Engineer: What surface does this nanobody cover on the DUF4348 domain-containing protein from Elizabethkingia?

Target: MKFLNLLFIPFILAGCSQRDENSTYSEEFQKYTGSYKIISYMSDLAVDLNNDKILSNELVDEIYILKNNQTFLDIIQNKSQNNIKLISMFLPKTHITYEYPSSPEGAVQDFSRYGFLSELEFNPDTFHLMKNKYIENGTIDNVEYNKTVLIDKQIKIINSKQLQAFVVKEYFDFNTKSWKALNIKIIFEKMY

Starting nanobody: QVQLQESGGGLVQPGGSLRLSCAASGFTSNILSMRWYRQAPGEEREFVAFIFLLADYTNYADSVKGRFTISRDNGKNTLYLQMNSLKPEDTAVYFCVADPLQGDESWGQGTQVTVSS

Predicted structure:
């Protein structure tokens, strides 16, 4: 786990560190730096995540914050710290404000961005992440939970503005009233 | 838990300036990045500006580039948005958001900016 060591040690010690600024790969990477929204969040299973009784595989139709032009991915290069390449990824986290099972009809579902940071390596057609998972912490019915989110370490570069990722993430399905592990294909699109 | 409180909003004439502040308190050592969003009545929330605190990296929406500047005061855990050359279309509630190294985002309650003659 070298990610945290690079963030803390170079930040403290590396005020003077410099990589070869004429590298062809560094100039190509700059084309991808910026902020991205999610335009497709495609699940392998049809689910009801917003309690509207409609099942969908395209979770942009189920998770309203995905339609708000919010940032779900940041790609950053820190030129002052050894040209470290970083990705900050956010995925929707479920909030349920009423207890289960006593009040499923009265449940109010909301979503927020739950984020994590990883170092990445840039290759001609991919970003290779240093993380393949993270723990999402939350509370349902006043009970704490920790759920593992799995991330395919290879993010595919589709074109100059679009990236593709794969994750396995649990969501609460109102149709079955249970948590389901979903295999999700994500398309990110650059905004800024 | 990080708590955010915006201030500095108000009424200003077109062409004027305002500086918004976002004071962070609580467990602020884990903040990785901060953003300003804005939302006008009946519209979707819109990205305005971004600062990544562990690197000298900032980014802006095209609609505000050259007019708005995001910055911070390291000693006071305060994020700023300097807004110059304000236009009526900049009228909105402005929200400050903090993202940790890993975890839940934190939002302020917003501050109103009104650009009107």
């Amino acid at each position: 786990m070298k990610f945290l060591n690079l963030l803390f040690i170079p930040f403290i010690l590396a005020g003077c560190s410099q990589r070869d600024e004429n590298s062809t790969y560094s100039e190509e990477f700059q084309k991808y730096t910026g902020s991205y929204k999610i335009i497709s969040y495609m699940s392998d299973l049809a689910v009801d995540l917003n309690n509207d009784k409609i099942l969908s595989n395209e979770l942009v139709d189920e998770i309203y914050i995905l339609k708000n032009n919010q940032t779900f991915l940041d790609i950053i290069q820190n030129k002052s710290q050894n040209n470290i390449k970083l990705i900050s990824m956010f995925l929707p986290k479920t909030h349920i404000t009423y207890e289960y099972p006593s009040s499923p009809e009265g449940a109010v579902q909301d979503f927020s961005r739950y984020g994590f940071l990883s170092e990445l390596e840039f290759n001609p057609d991919t970003f290779h992440l240093m993380k393949n998972k993270y723990i999402e912490n939350g509370t349902i019915d006043n009970v704490e939970y920790n759920k593992t989110v799995l991330i395919d370490k290879q993010i595919k570069i589709i074109n100059s503005k679009q990236l593709q990722a794969f994750v396995v993430k649990e969501y609460f399905d109102f149709n079955t009233k249970s948590w389901k592990a979903l295999n999700i294909k994500i398309i990110f699109e650059k905004m800024y | 838990q990080v708590q955010l409180q915006e201030s500095g909003g108000g009424l200003v004439q077109p062409g004027g300036s305002l500086r918004l502040s976002c004071a962070a308190s609580g467990f602020t050592s884990n903040i990785l990045s901060m953003r300003w969003y804005r939302q006008a009545p009946g519209e979707e929330r819109e990205f305005v500006a971004f600062i990544f605190l562990l690197a000298d990296y900032t980014n802006y929406a095209d609609s505000v580039k050259g007019r708005f500047t995001i910055s911070r005061d390291n000693g006071k855990n305060t994020l700023y948005l300097q807004m110059n050359s304000l236009k009526p279309e900049d009228t909105a509630v402005y929200f400050c958001v903090a993202d940790p190294l890993q975890g839940d985002e934190s939002w302020g309650q917003g501050t109103q900016v009104t650009v009107s003659s």

Analyst: A face of strands and adjoining loops, mixing hydrophobic and charged side chains. Numbering is sequential along each chain. All structures and effects here are computed, not measured.

Engineer: The first trial is Leu54Pro in CDR2, where the leucine rests against target Leu7. Is predicted binding left intact?

Analyst: Yes, essentially untouched. Proline only grazes target Asn78, so the Leu7 contact seems dispensable. The starting design remains the baseline, our best so far.

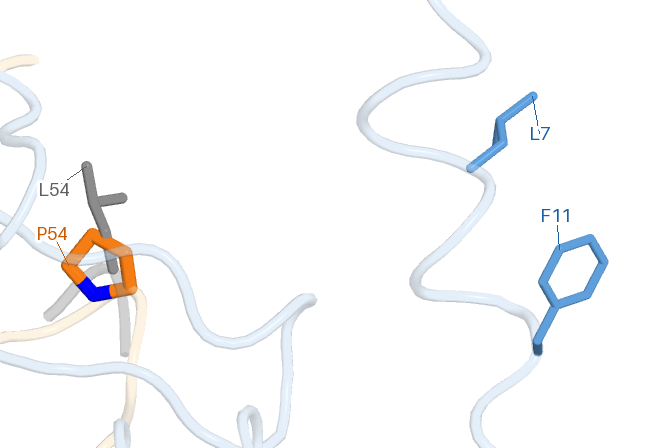
Leu54Pro near target Leu7 and Phe11, with the old side chain gray, the new one orange and target residues blue. The close-ups each come from a single predicted structure, whose polar contacts are dashed; the text counts only contacts that most of the models share.

Engineer: Arg35 in CDR1 lies against target Thr71 and forms a salt bridge with Asp74, though it sits near the like-charged Arg113. Is Arg35Tyr predicted to be better, worse or a tie?

Analyst: Far worse, with no reliable binding position. Tyrosine probably cannot replace the arginine's charge and flexible reach.

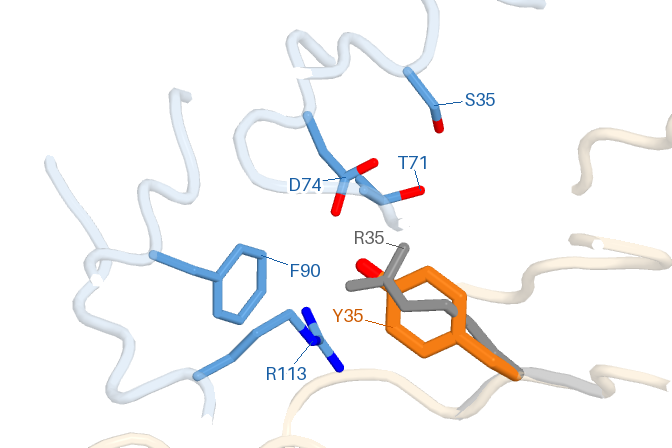
Arg35Tyr overlaid on the earlier pose, near target Thr71, Asp74 and Arg113.

Engineer: Does Arg35Leu, at that same spot, raise predicted binding?

Analyst: No, it falls sharply, and again the placement is uncertain. Any relief from repulsion by target Arg113 apparently counts for less than the lost polar interactions. Arginine stays.

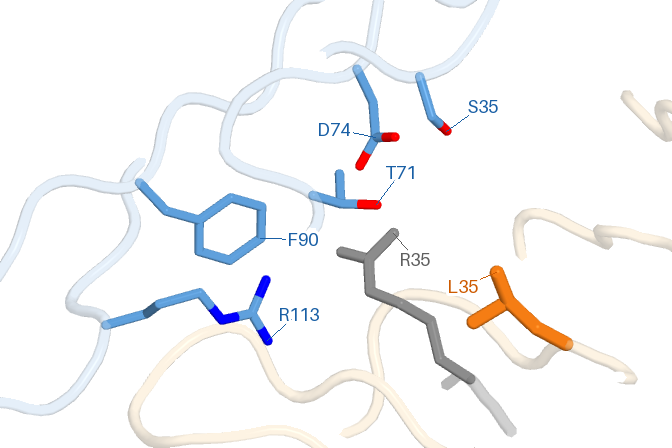
Arg35Leu near target Thr71, Asp74 and Arg113.

Engineer: Leu32 in CDR1 leans on target Leu117. Does Leu32Ile preserve predicted binding?

Analyst: Yes, and it improves it, making this the baseline. Isoleucine touches the same Leu117, so the contacts don't explain the gain. Branching nearer the backbone may fit better.

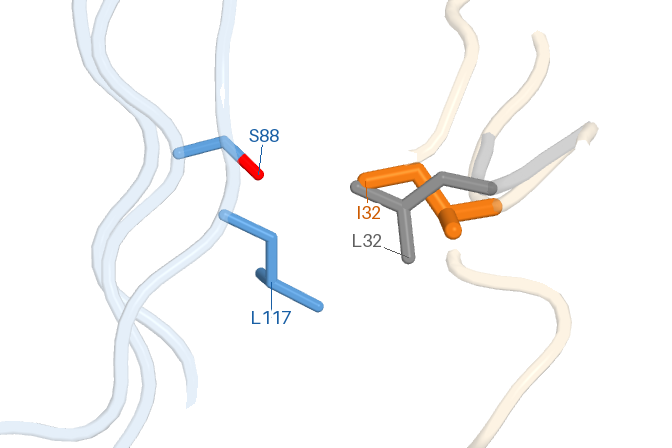
Leu32Ile beside target Ser88 and Leu117.

Engineer: Next is Ser29Phe+Asp99Glu+Pro100Leu. Ser29 in CDR1 and Pro100 in CDR3 have no lasting target contact, while Asp99 touches target Phe90 and pairs with Arg113. How would you label the prediction?

Analyst: Worse, so the baseline holds. Phe29 finds no partner, Glu99 keeps the old contacts and Leu100 brushes target Phe90. The binder shifts: its Ile32 trades Leu117 for Phe90, and its Tyr37 loses a hydrogen bond to Thr71. Removing proline may loosen CDR3, but no substitution is isolated.

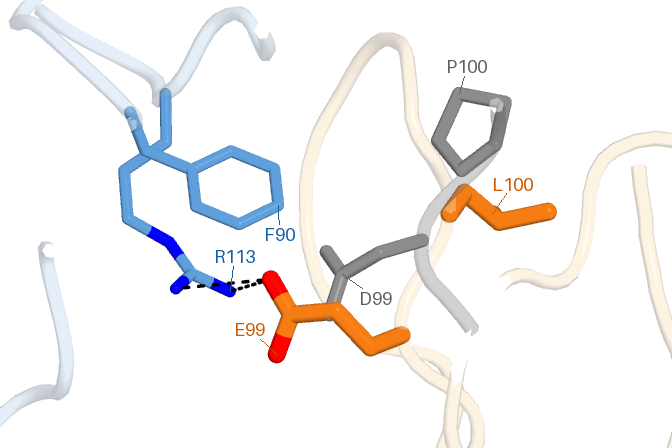
Asp99Glu and Pro100Leu near target Phe90 and Arg113.

Engineer: Now Ala55Val+Gln102Glu+Asp104Asn. In CDR2, Ala55 touches target Asn78. In CDR3, Gln102 contacts target Phe116 and hydrogen-bonds to Lys131, while Asp104 lies against Tyr114 and pairs with Lys93. Does predicted binding go up?

Analyst: Yes, and all three join the baseline. The pose shifts, and Val55 reaches target Leu86 as well as Asn78. Glu102 takes over Lys93 and Tyr114. Asn104 settles against Gln70 and Ser112, hydrogen-bonding to the backbone of Phe111 and Arg113. The binder's Arg35 and Tyr37 also gain hydrogen bonds to target Tyr192. Fuller packing and better-matched polar groups may both help, but the credit is shared.

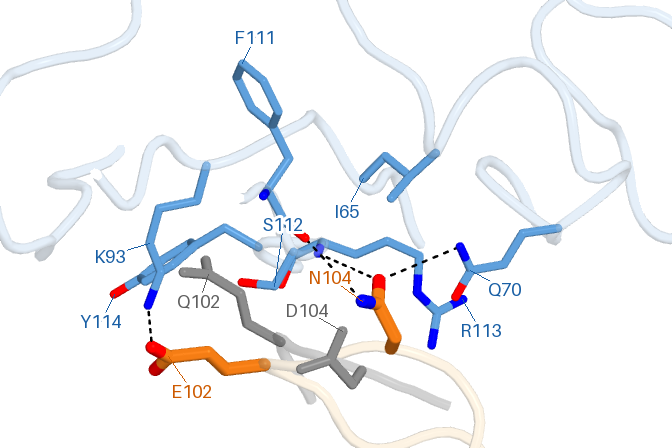
Asp104Asn and Gln102Glu near target Gln70, Lys93 and Phe111 through Tyr114, with the old binder overlaid on the new pose.

Engineer: Asp56 in CDR2 hydrogen-bonds to target Ser80 and, through its backbone, to Asn78 and Lys79. Does predicted binding survive Asp56Glu?

Analyst: Yes, about unchanged. Glutamate loses the Asn78 bond but keeps the others, so this loop seems to tolerate a longer acid. We keep aspartate.

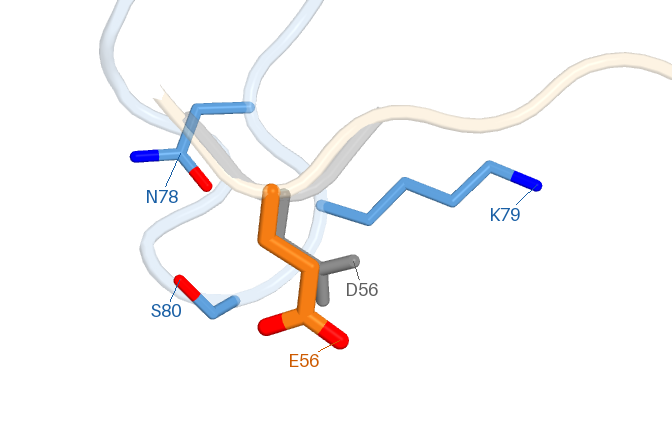
Asp56Glu beside target Asn78, Lys79 and Ser80.

Engineer: Take Arg35Phe+Asp56His+Glu102Gln. Arg35 now bonds to target Ser35, Thr71, Tyr192 and Asp74. Asp56 holds the Asn78 loop, and Glu102 contacts Lys93 and Tyr114. Better, worse or tied in the prediction?

Analyst: Far worse, and none is kept. The binder lands differently, with Phe35 on target His128, His56 grazing Asn183 and Gln102 grazing Lys133. Given the earlier single substitutions, losing Arg35 is the likeliest cause, though the others may contribute.

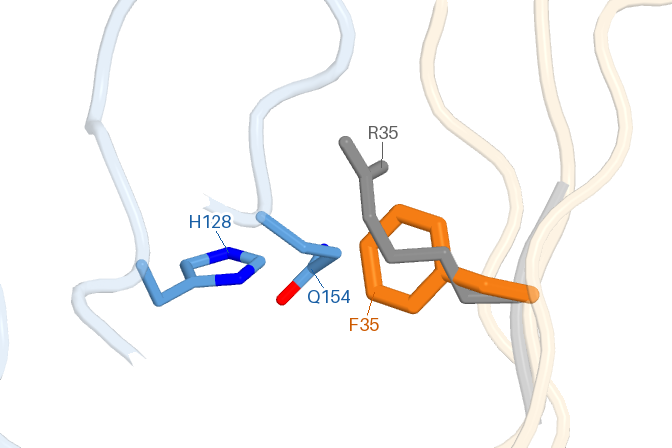
Arg35Phe near target His128 and Gln154, with the old binder overlaid on the new pose.

Engineer: Asn104 sits against target Gln70 and Ser112 and bonds to the backbone of Phe111 and Arg113. Is Asn104Ser expected to bind better?

Analyst: No, much worse, so asparagine stays. Serine only skims target Lys93, Arg113 and Tyr114. The pose shifts, costing backbone bonds at binder Asp56 and Leu101. Serine is probably too short to replace the amide's hydrogen bonds.

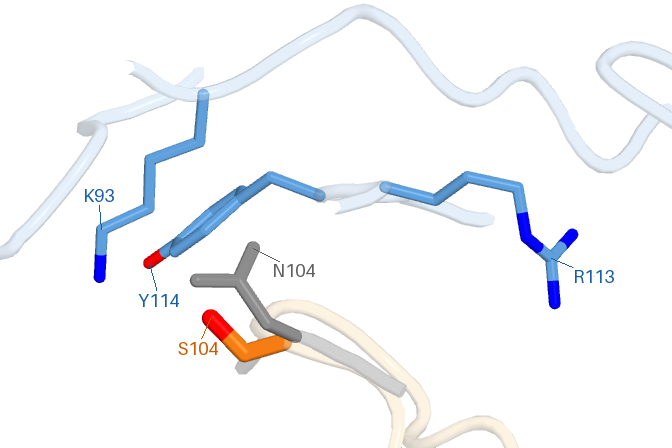
Asn104Ser near target Lys93, Arg113 and Tyr114, with the old binder overlaid on the new pose.

Engineer: Thr58 in CDR2 has no regular partner on the target. Does Thr58Trp leave predicted binding intact?

Analyst: Yes, with little change, and it isn't carried forward. Tryptophan lies against target Lys79, while binder Arg35 loses its links to Ser35 and Asp74 but packs against Tyr192. The changes may cancel, and they suggest that Arg35 offers more than its salt bridge.

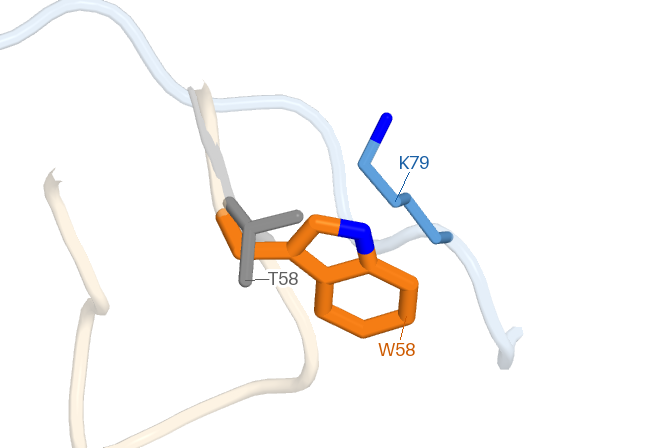
Thr58Trp beside target Lys79.

Engineer: Tyr57 in CDR2 rests on target Thr33 and Ile76. Which label does the prediction give Tyr57Phe?

Analyst: A tie, leaving the baseline alone. Phenylalanine keeps that packing, although binder Phe50 slips off Ile76. The hydroxyl appears unnecessary.

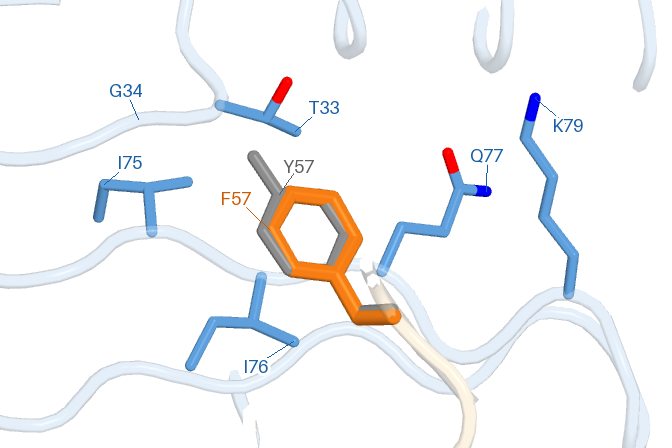
Tyr57Phe near target Thr33, Gly34 and Ile76.

Engineer: Consider Asn59Ser+Asp99Glu+Asn104Asp. Asn59 in CDR2 lightly touches target Gly34 and Tyr192, Asp99 pairs with Arg113, and Asn104 bonds to the Phe111 and Arg113 backbone. Does modelled binding rise?

Analyst: No, it drops steeply, and the set is discarded. Ser59 has no stable contact, Glu99 keeps the salt bridge, and Asp104 merely brushes target Ser112 and Arg113. Binder Tyr37 and Glu105 lose hydrogen bonds too. Aspartate cannot donate to backbone carbonyls as asparagine can, which may matter in this pose, but its effect isn't isolated.

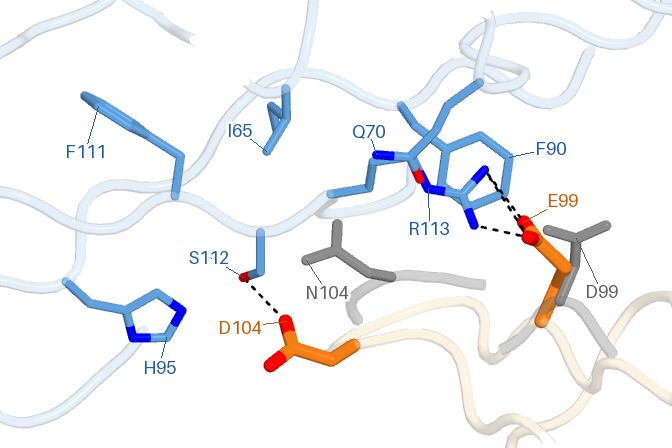
Asn104Asp and Asp99Glu near target Gln70, Phe90, Phe111, Ser112 and Arg113.

Engineer: Glu105 in CDR3 touches target Gln70 and hydrogen-bonds to it and to the Thr71 backbone. Does predicted binding hold up with Glu105Pro?

Analyst: Yes, it improves, giving a new baseline. Proline nestles against target Gln70 and Arg113. The glutamate's hydrogen bonds go, along with some contacts at binder Phe50, Gly103 and Asn104. The ring may compensate by holding CDR3 in a suitable shape.

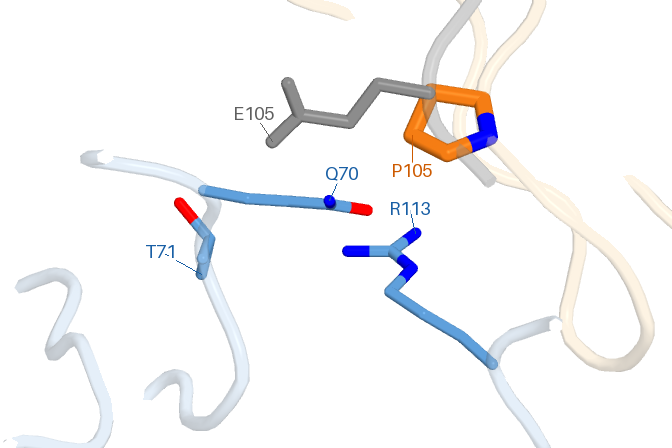
Glu105Pro beside target Gln70, Thr71 and Arg113.

Engineer: Now Tyr57Val+Asn59Phe+Asp99Asn. Tyr57 covers target Thr33 and Ile76 and bonds to the Gly34 backbone, Asn59 bonds to the Tyr192 backbone, and Asp99 pairs with Arg113. Better, worse or level, as computed?

Analyst: Worse, so the baseline stands. Val57 touches target Ile76 and Asn78, Phe59 lies on Gly34 and Tyr192, and Asn99 reduces the salt bridge to a hydrogen bond. Binder Asp56 also loses its bonds to the Asn78 loop. The new packing seems not to repay the polar losses, though I can't single out a substitution.

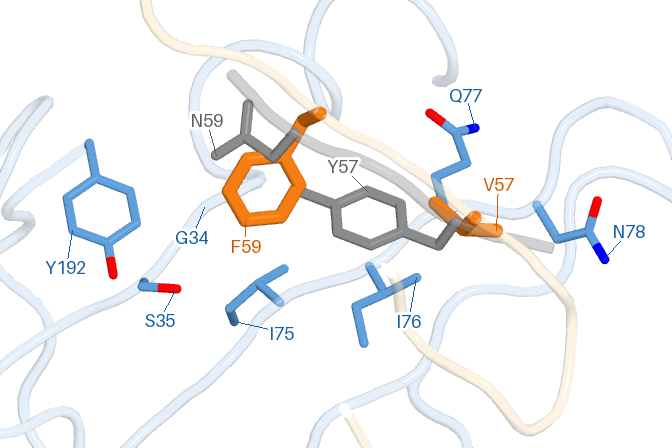
Tyr57Val and Asn59Phe near target Gly34, Ile76, Asn78 and Tyr192.

Engineer: Leu101 in CDR3 contacts target Gly115 and Leu117, with a backbone-to-backbone bond to Gly115. Does Leu101Ile strengthen predicted binding?

Analyst: No, it stays about the same, and leucine remains. Isoleucine loses Leu117 but keeps its hold on Gly115, which may be the more important contact.

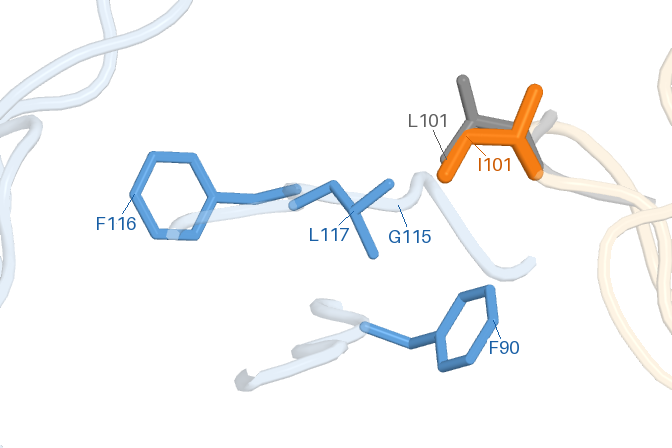
Leu101Ile near target Phe90, Gly115, Phe116 and Leu117.

Engineer: Which design is best overall?

Analyst: The one carrying Leu32Ile+Ala55Val+Gln102Glu+Asp104Asn+Glu105Pro. It is predicted to bind far better than the start, with a confidently modelled interface.

Final nanobody: QVQLQESGGGLVQPGGSLRLSCAASGFTSNIISMRWYRQAPGEEREFVAFIFLLVDYTNYADSVKGRFTISRDNGKNTLYLQMNSLKPEDTAVYFCVADPLEGNPSWGQGTQVTVSS

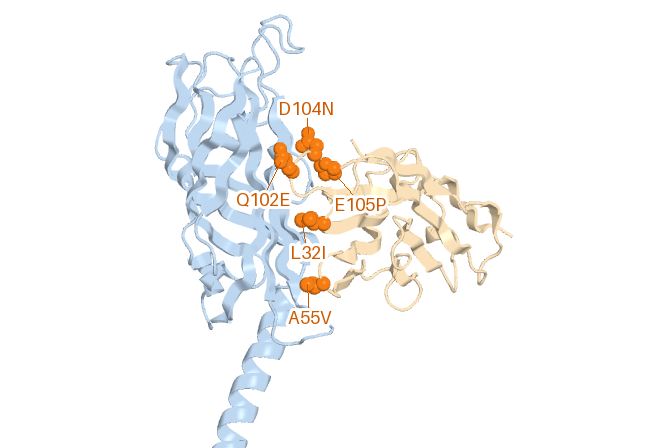
The final complex, with the target pale blue, the binder pale orange and side chains that differ from the start as orange spheres.

Engineer: So what does this target want from a binder?

Analyst: The predictions most clearly favor arginine at binder position 35, among target Ser35, Thr71, Asp74 and Tyr192, and asparagine at 104, bonding to the Arg113 backbone. They also favor isoleucine at 32, finally against target Phe90, and proline at 105, against Gln70 and Arg113.

Other preferences are less firmly established: an aromatic ring at binder position 57 over target Ile76, an acid at 56 by Ser80, aspartate at 99 opposite Arg113, and leucine or isoleucine at 101 along Gly115. Val55 and Glu102 gain support only as part of a group.

The predictions argue against aromatic or aliphatic replacements for Arg35, serine at 104 and, less certainly, a return to aspartate there. Proline at 54 and tryptophan at 58 are tolerated but bring no predicted gain.